# Designing a minibinder against a DUF4304 domain-containing protein

The target was a DUF4304 domain-containing protein from a Planctomycetota bacterium.

Target sequence: MARDQRLDATFDGLLRVAGFLGRPPTWHRSVPVGLHVVNLRKSQFGNQYYVNFGIYVAELGDLAAPKAHQCHFNSRADVHDPADERLWKHVLDLDRPMEPEARAQSLDALLQRSLIQPLDRLRSLDDLRRAHVEGWLPGGLMTKSLRNYLDAGQVP

Starting binder: MDKKELEKKFLEEAKKDYQEFLKEMKKLMRKGIDLLEFVLKVMDFVEEKMPDATEEEFLDLVEFVLHQLYGDLDKEDVKELVEEVRKEQKK

Predicted complex (target, then binder):
């Protein structure tokens, strides 16, 4: 139903520090490969929230403000590490009592570790190719066009 | 059928399978999966549990499940993804 305005404001502030622009629920950051996208979505079942992100490759498309699902690579910030998944769910469950400042501090730490730092390693096409070749590109959803593009770059 | 009644019926038909399905889909996301393959698996699950759903009901249910797994989508976004999956299946 209604989004939590305090949580939205906290995310907006933290993401702006990292160079993202926009407003809840979706933010974008321009990078050499194209765009990084972050989405803070509310669960249909309650006051649980989730963070999605995407990488939009400008060489493969021309959308100016893609949604996360329109990105060529996209995932949830909480999917890559089970320990982080539990922390994300805990901190983003607004039915769980937590002091607002403690929640904001935990979110800041999680965003930096689990979203901003990984995205900062994936800013250029060369970054994506290196991550793909080296096998540390985060798990997620990838379009066929991006996979073909990254696979073709590996052809001798 | 009203969206909330449709969702309730879907959850009743899916029972314990729904939570197991969501768990398996999160595992696929962790491993990495093709976007259209991911959407196809959601479509297959919805069709299995609600084989008599109209096209509009089907799209509403796919939207419902994708919101839980994936992110902020509206019905038109879901239509586009489903259409892409169907095109891919025709080859």

Every structure and binding outcome here was predicted by computation, and none was measured.

## Helix 4 and the loop after it

Trial 1 changed the binder's leucine 73 to isoleucine, at a loop position resting against target His69. The result was a predicted improvement in binding, and this became the working design. Ile73 touched the same histidine, so the contacts did not explain the gain, though branching nearer the backbone may have steadied the loop.

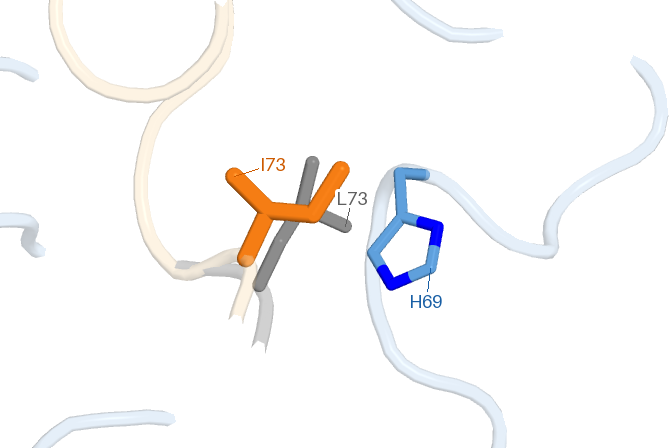
Leucine 73 to isoleucine beside target His69, with the old side chain gray, the new one orange and target residues blue. Dashes in these pictures mark polar contacts in a single prediction; the text follows the consensus of the predictions, so the two can differ.

Trial 2 changed phenylalanine 64 to tyrosine in helix 4, where the ring lay against target Gln44 and Phe45. Modelled association seemed to hold, and the working design stayed as it was. Tyr64 still met Phe45, but both it and binder His67 lost their packing with Gln44. The added hydroxyl apparently offered no advantage.

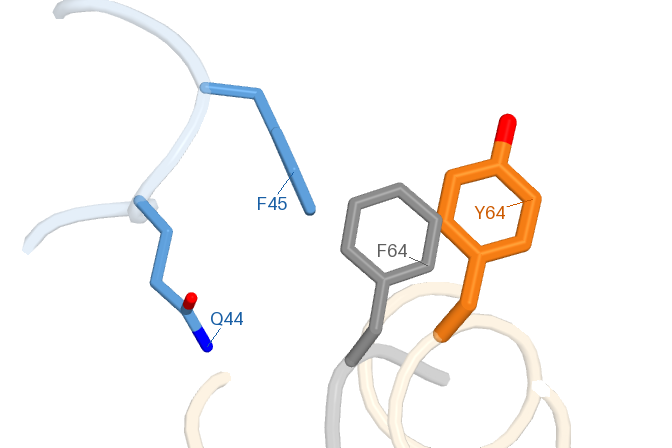
Phenylalanine 64 to tyrosine, with target Gln44 and Phe45.

Trial 3 combined three loop changes: lysine 15 to glycine, aspartate 72 to serine and isoleucine 73 back to leucine. Lys15 had no lasting target contact, Asp72 only grazed residues including target Arg41, and Ile73 met target His69. Interaction was predicted to be disfavoured, and the set was dropped. Ser72 hydrogen-bonded to target Arg41 and Asn52, and Leu73 still met His69, but binder His67 lost its backbone bond to Arg41. Undoing the earlier gain or adding a flexible glycine could have contributed, and the serine's own effect was not isolated here.

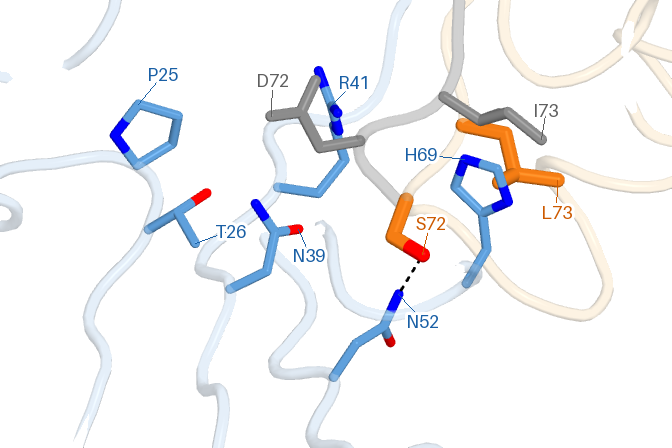
Aspartate 72 to serine and isoleucine 73 to leucine, near target Arg41, Asn52 and His69.

## Helix 2 and the target's Gly140 loop

Trial 4 changed methionine 29 to serine in helix 2 and glycine 32 to glutamine in the following loop. Met29 leaned on target Arg76 and Leu141 and shared a backbone hydrogen bond with Gly140, while Gly32 brushed target Gly139 and Gly140. The target was expected to be bound less well than by the working design, so neither change was kept. Ser29 retained the backbone bond without the packing, and Gln32 bonded to the target backbone at Leu137 and Pro138. Losing methionine's long nonpolar side chain was a plausible cost, although contacts also shifted elsewhere.

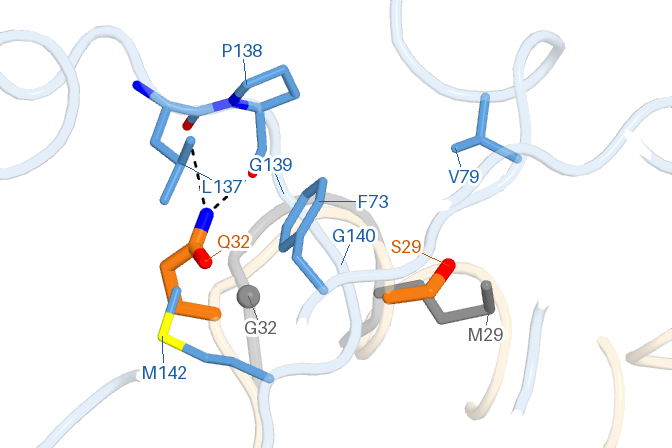
Methionine 29 to serine and glycine 32 to glutamine, near target Leu137, Pro138, Gly139 and Gly140.

## Charged contacts and the target's Phe45 patch

Trial 5 changed aspartate 74 to lysine, at a loop position that formed a salt bridge with target Lys67. By the model's reckoning, this was a far weaker binder than the working design, and it was discarded. Lys74 hardly reached Lys67. Replacing an attractive pair with two positive charges probably explained the large loss.

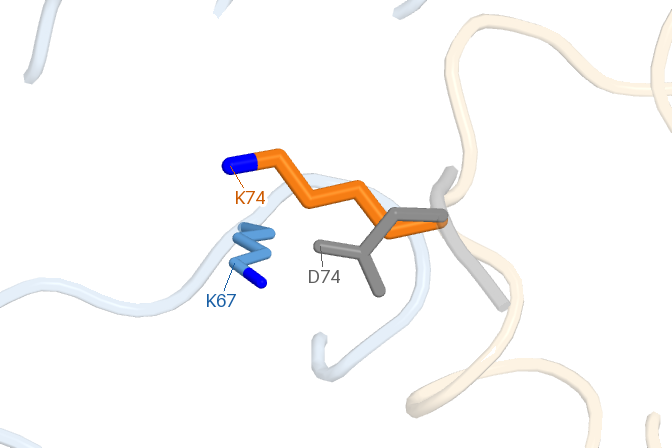
Aspartate 74 to lysine, with target Lys67.

Trial 6 changed leucine 36 to glutamate in helix 3 and glutamine 68 to phenylalanine in helix 4. Leu36 had no persistent partner on the target, while Gln68 sat against target Phe45. Together they gave a predicted improvement in binding, and both entered the working design. Glu36 lay against target Lys144 and hydrogen-bonded to its backbone, Phe68 met Phe45, and binder Asp34 gained a salt bridge with target Arg147. An acid near a basic patch and a ring beside another ring both made chemical sense, and either could have supplied the gain.

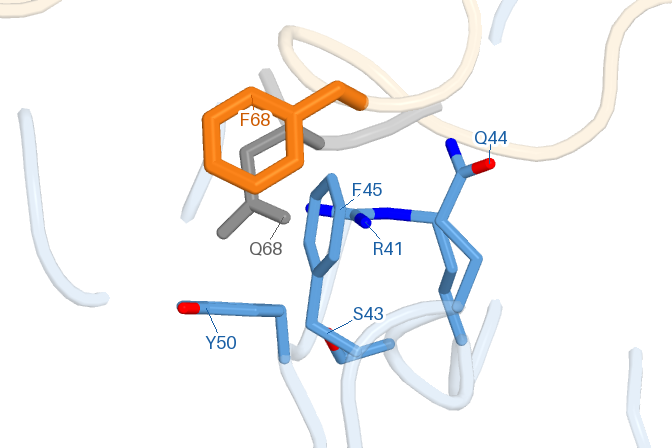
Glutamine 68 to phenylalanine, near target Gln44, Phe45 and Tyr50.

Trial 7 changed lysine 26 to histidine and methionine 29 to serine, both in helix 2. Lys26 formed a salt bridge with target Glu85 while lying near the like-charged Lys89, and Met29 touched target Arg76, Gly140 and Leu141. Computed association seemed to deteriorate, and the pair was dropped. His26 found no steady partner, and Ser29 kept only the backbone bond to Gly140. This again suggested that methionine's packing mattered, though the lost salt bridge could also have contributed.

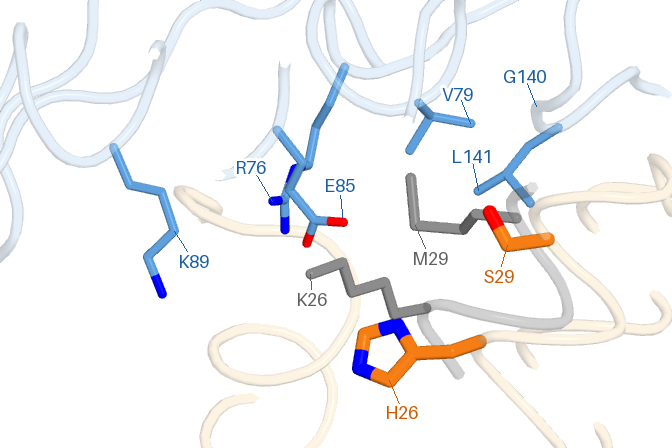
Lysine 26 to histidine and methionine 29 to serine, near target Arg76, Glu85, Lys89 and Leu141.

Trial 8 changed aspartate 34 to serine in the loop before helix 3. Asp34 rested against target Lys144 and Arg147, forming a salt bridge with the latter. Interaction was predicted to be essentially unaffected, and the working design kept its aspartate. Ser34 touched only Lys144, while contacts around binder helix 4 rearranged. The Arg147 bridge therefore looked dispensable in this setting.

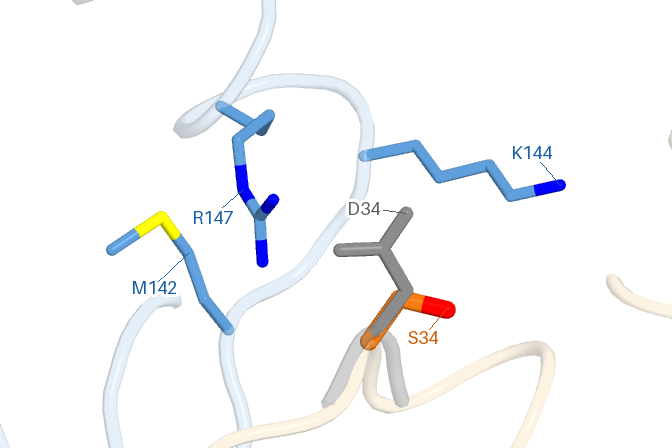
Aspartate 34 to serine, with target Met142, Lys144 and Arg147.

Trial 9 changed phenylalanine 64 to glutamate, replacing a helix 4 ring that contacted target Phe45. In the prediction, the target was bound worse than by the working design, so Phe64 stayed. Glu64 made no lasting target contact. Since tyrosine had been tolerated, this position seemed to prefer an aromatic surface to a charge.

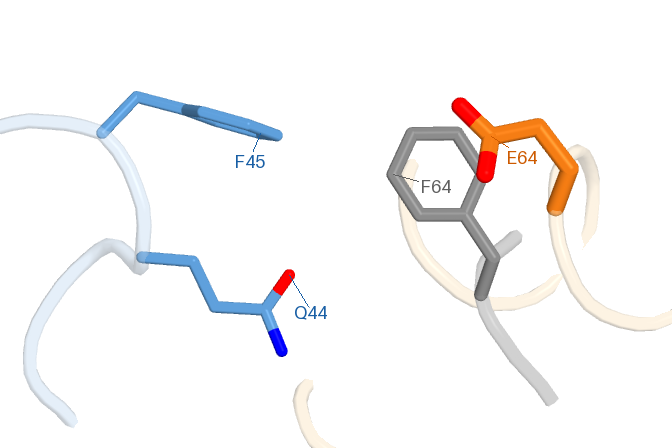
Phenylalanine 64 to glutamate, with target Gln44 and Phe45.

## Around the target's Arg41 and Gln44

Trial 10 changed leucine 28 to lysine in helix 2, glutamate 37 to aspartate in helix 3 and histidine 67 to glutamate in helix 4. The first two had no steady target contacts, and His67 only skimmed target Arg41 and Gln44. The model rated the variant a stronger binder than the working design, and all three changes were carried forward.

Lys28 still had no target partner. Asp37 and Asp34 formed salt bridges with target Lys144, which lost its bridge to binder Glu88. Glu67 hydrogen-bonded to Gln44 and, through its backbone, to Arg41. Either group of polar contacts might have accounted for the gain.

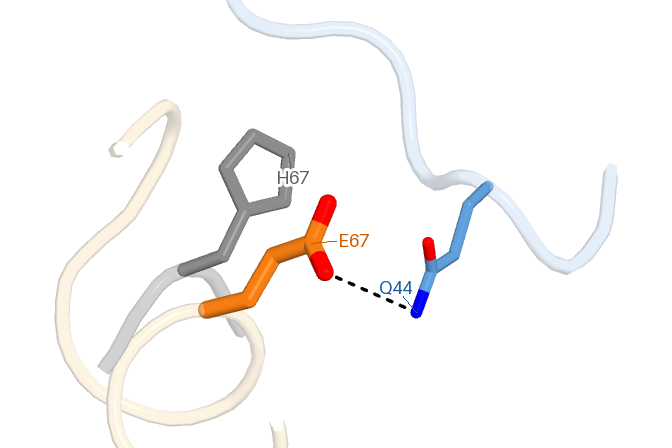
Histidine 67 to glutamate, with target Gln44.

Trial 11 changed aspartate 72 to serine on its own. This loop aspartate now lay against target Arg41. What came out was an improvement in predicted binding, and the serine joined the working design. Ser72 bonded through its backbone to Arg41 and also to the backbone of target Lys42. Binder Glu67 traded its Arg41 bond for bonds to target Ser43 and the Gln44 backbone. The smaller residue may have let this network settle, which suggested that the accompanying changes were behind the loss in trial 3.

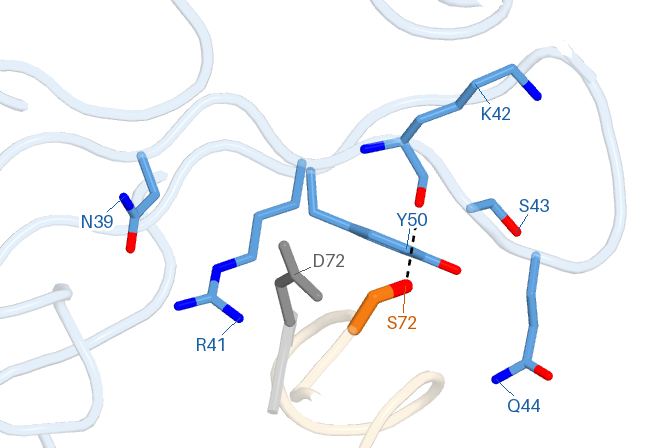
Aspartate 72 to serine, near target Arg41, Lys42, Ser43 and Gln44.

Trial 12 changed glutamate 67 to tyrosine. From helix 4, Glu67 hydrogen-bonded to target Ser43, Gln44 and Tyr50 and also touched Phe45. Modelled association appeared to weaken, so the glutamate stayed. Tyr67 held on only to Gln44, and binder Phe64 lost contact with Phe45. A bulky ring probably could not replace a carboxylate accepting hydrogen bonds from several directions.

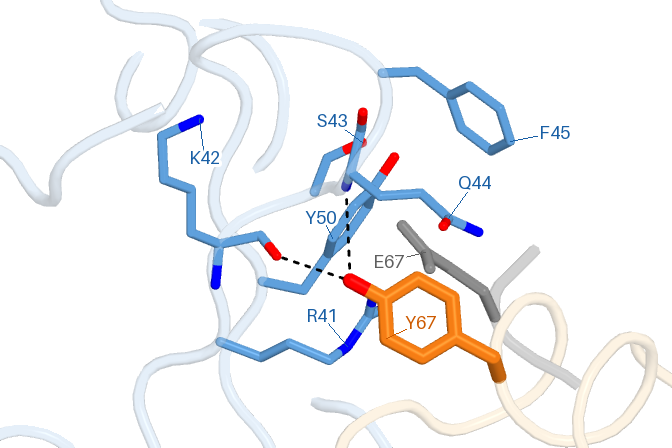
Glutamate 67 to tyrosine, near target Ser43, Gln44, Phe45 and Tyr50.

## The faces of helices 3 and 4

Trial 13 changed phenylalanine 38 to leucine in helix 3, where the ring pressed against target Leu141. Interaction was predicted to be strongly disfavoured, and the change was discarded. Leu38 still touched Leu141, but binder Ile33 lost its backbone hydrogen bonds to target Gly140 and Met142, and binder Met29 lost contact with target Val79. The larger ring likely braced the neighbouring loop for backbone pairing.

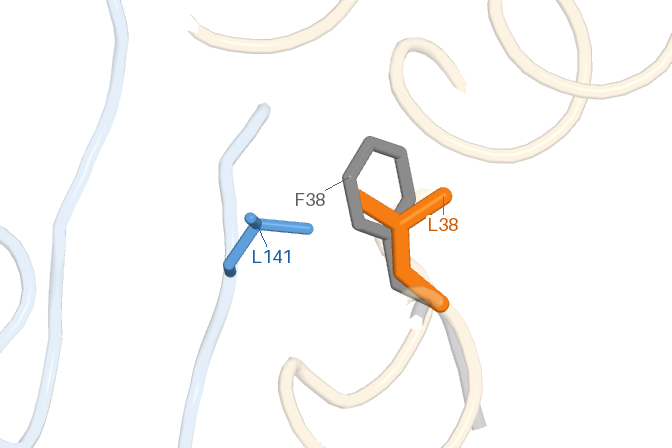
Phenylalanine 38 to leucine, with target Leu141.

Trial 14 changed lysine 31 to arginine in helix 2 and glutamate 67 to isoleucine in helix 4. Lys31 grazed target Gly139, and Glu67 held its network with target Ser43, Gln44 and Tyr50. The target was expected to be bound more weakly than by the working design, and neither change was kept. Arg31 had no stable contact, Ile67 merely brushed target Arg41, and binder Phe64 again parted from target Phe45. As with tyrosine, losing the network was the likelier cause, though it was not isolated.

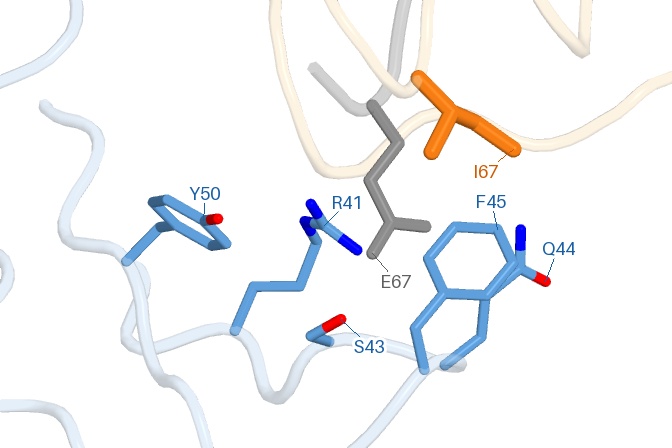
Glutamate 67 to isoleucine, near target Arg41, Ser43, Gln44 and Tyr50.

Trial 15 changed aspartate 34 to threonine and glutamate 36 to arginine, around the start of helix 3. Asp34 formed salt bridges with target Lys144 and Arg147, while Glu36 met target Thr143 and Lys144. By the model's estimate, this was a far weaker binder than the working design, and the pair was dropped. Thr34 scarcely touched the target, Arg36 put a positive charge beside Lys144, and binder Asp37 lost its bridge to that lysine. Since serine had been tolerated at position 34 in an earlier design, the charge reversal was the stronger suspect.

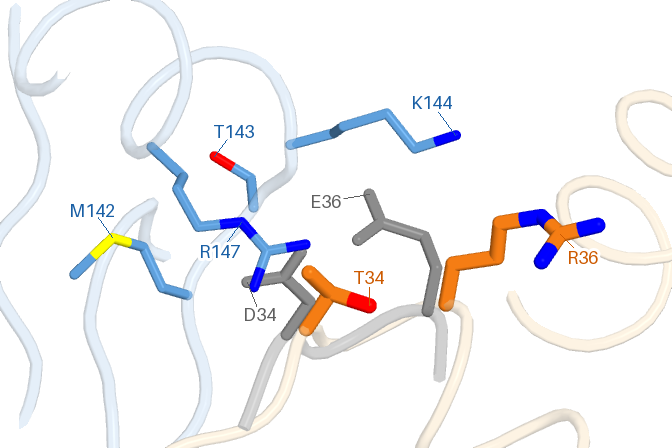
Aspartate 34 to threonine and glutamate 36 to arginine, with target Met142, Thr143, Lys144 and Arg147.

## The whole interface

The best design was the one from trial 11, predicted to bind far better than the start, with a confidently modelled interface. It carried leucine 28 to lysine, leucine 36 to glutamate, glutamate 37 to aspartate, histidine 67 to glutamate, glutamine 68 to phenylalanine, aspartate 72 to serine and leucine 73 to isoleucine.

Final binder: MDKKELEKKFLEEAKKDYQEFLKEMKKKMRKGIDLEDFVLKVMDFVEEKMPDATEEEFLDLVEFVLEFLYGSIDKEDVKELVEEVRKEQKK

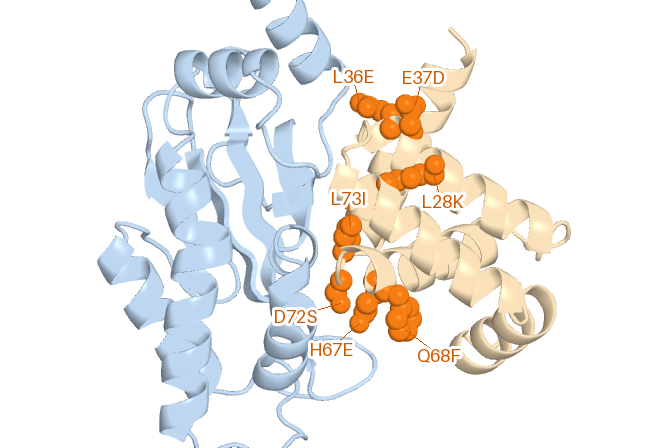
The final complex, with the target pale blue, the binder pale orange and side chains that differ from the start as orange spheres.

The predictions favoured acids facing the target's basic residues: binder Asp74 opposite Lys67, and a cluster at binder positions 34, 36 and 37 near Lys144 and Arg147. They favoured nonpolar bulk at binder Phe38, and probably Met29, beside the backbone pairing with target Gly140 and Met142. Against target Phe45, they preferred an aromatic ring at binder position 64, and possibly 68. Along the target stretch from Arg41 to Gln44, they favoured binder Glu67 and the small, polar Ser72, with binder Ile73 against target His69. Binder Leu35, Tyr70 and Asp77 also contacted the target but were never varied.

The predictions argued against positive charge at binder position 74 and probably 36, an acid at 64, and tyrosine or isoleucine at 67. They also warned against shrinking Phe38, where even leucine kept the direct contact while the nearby backbone pairing came apart.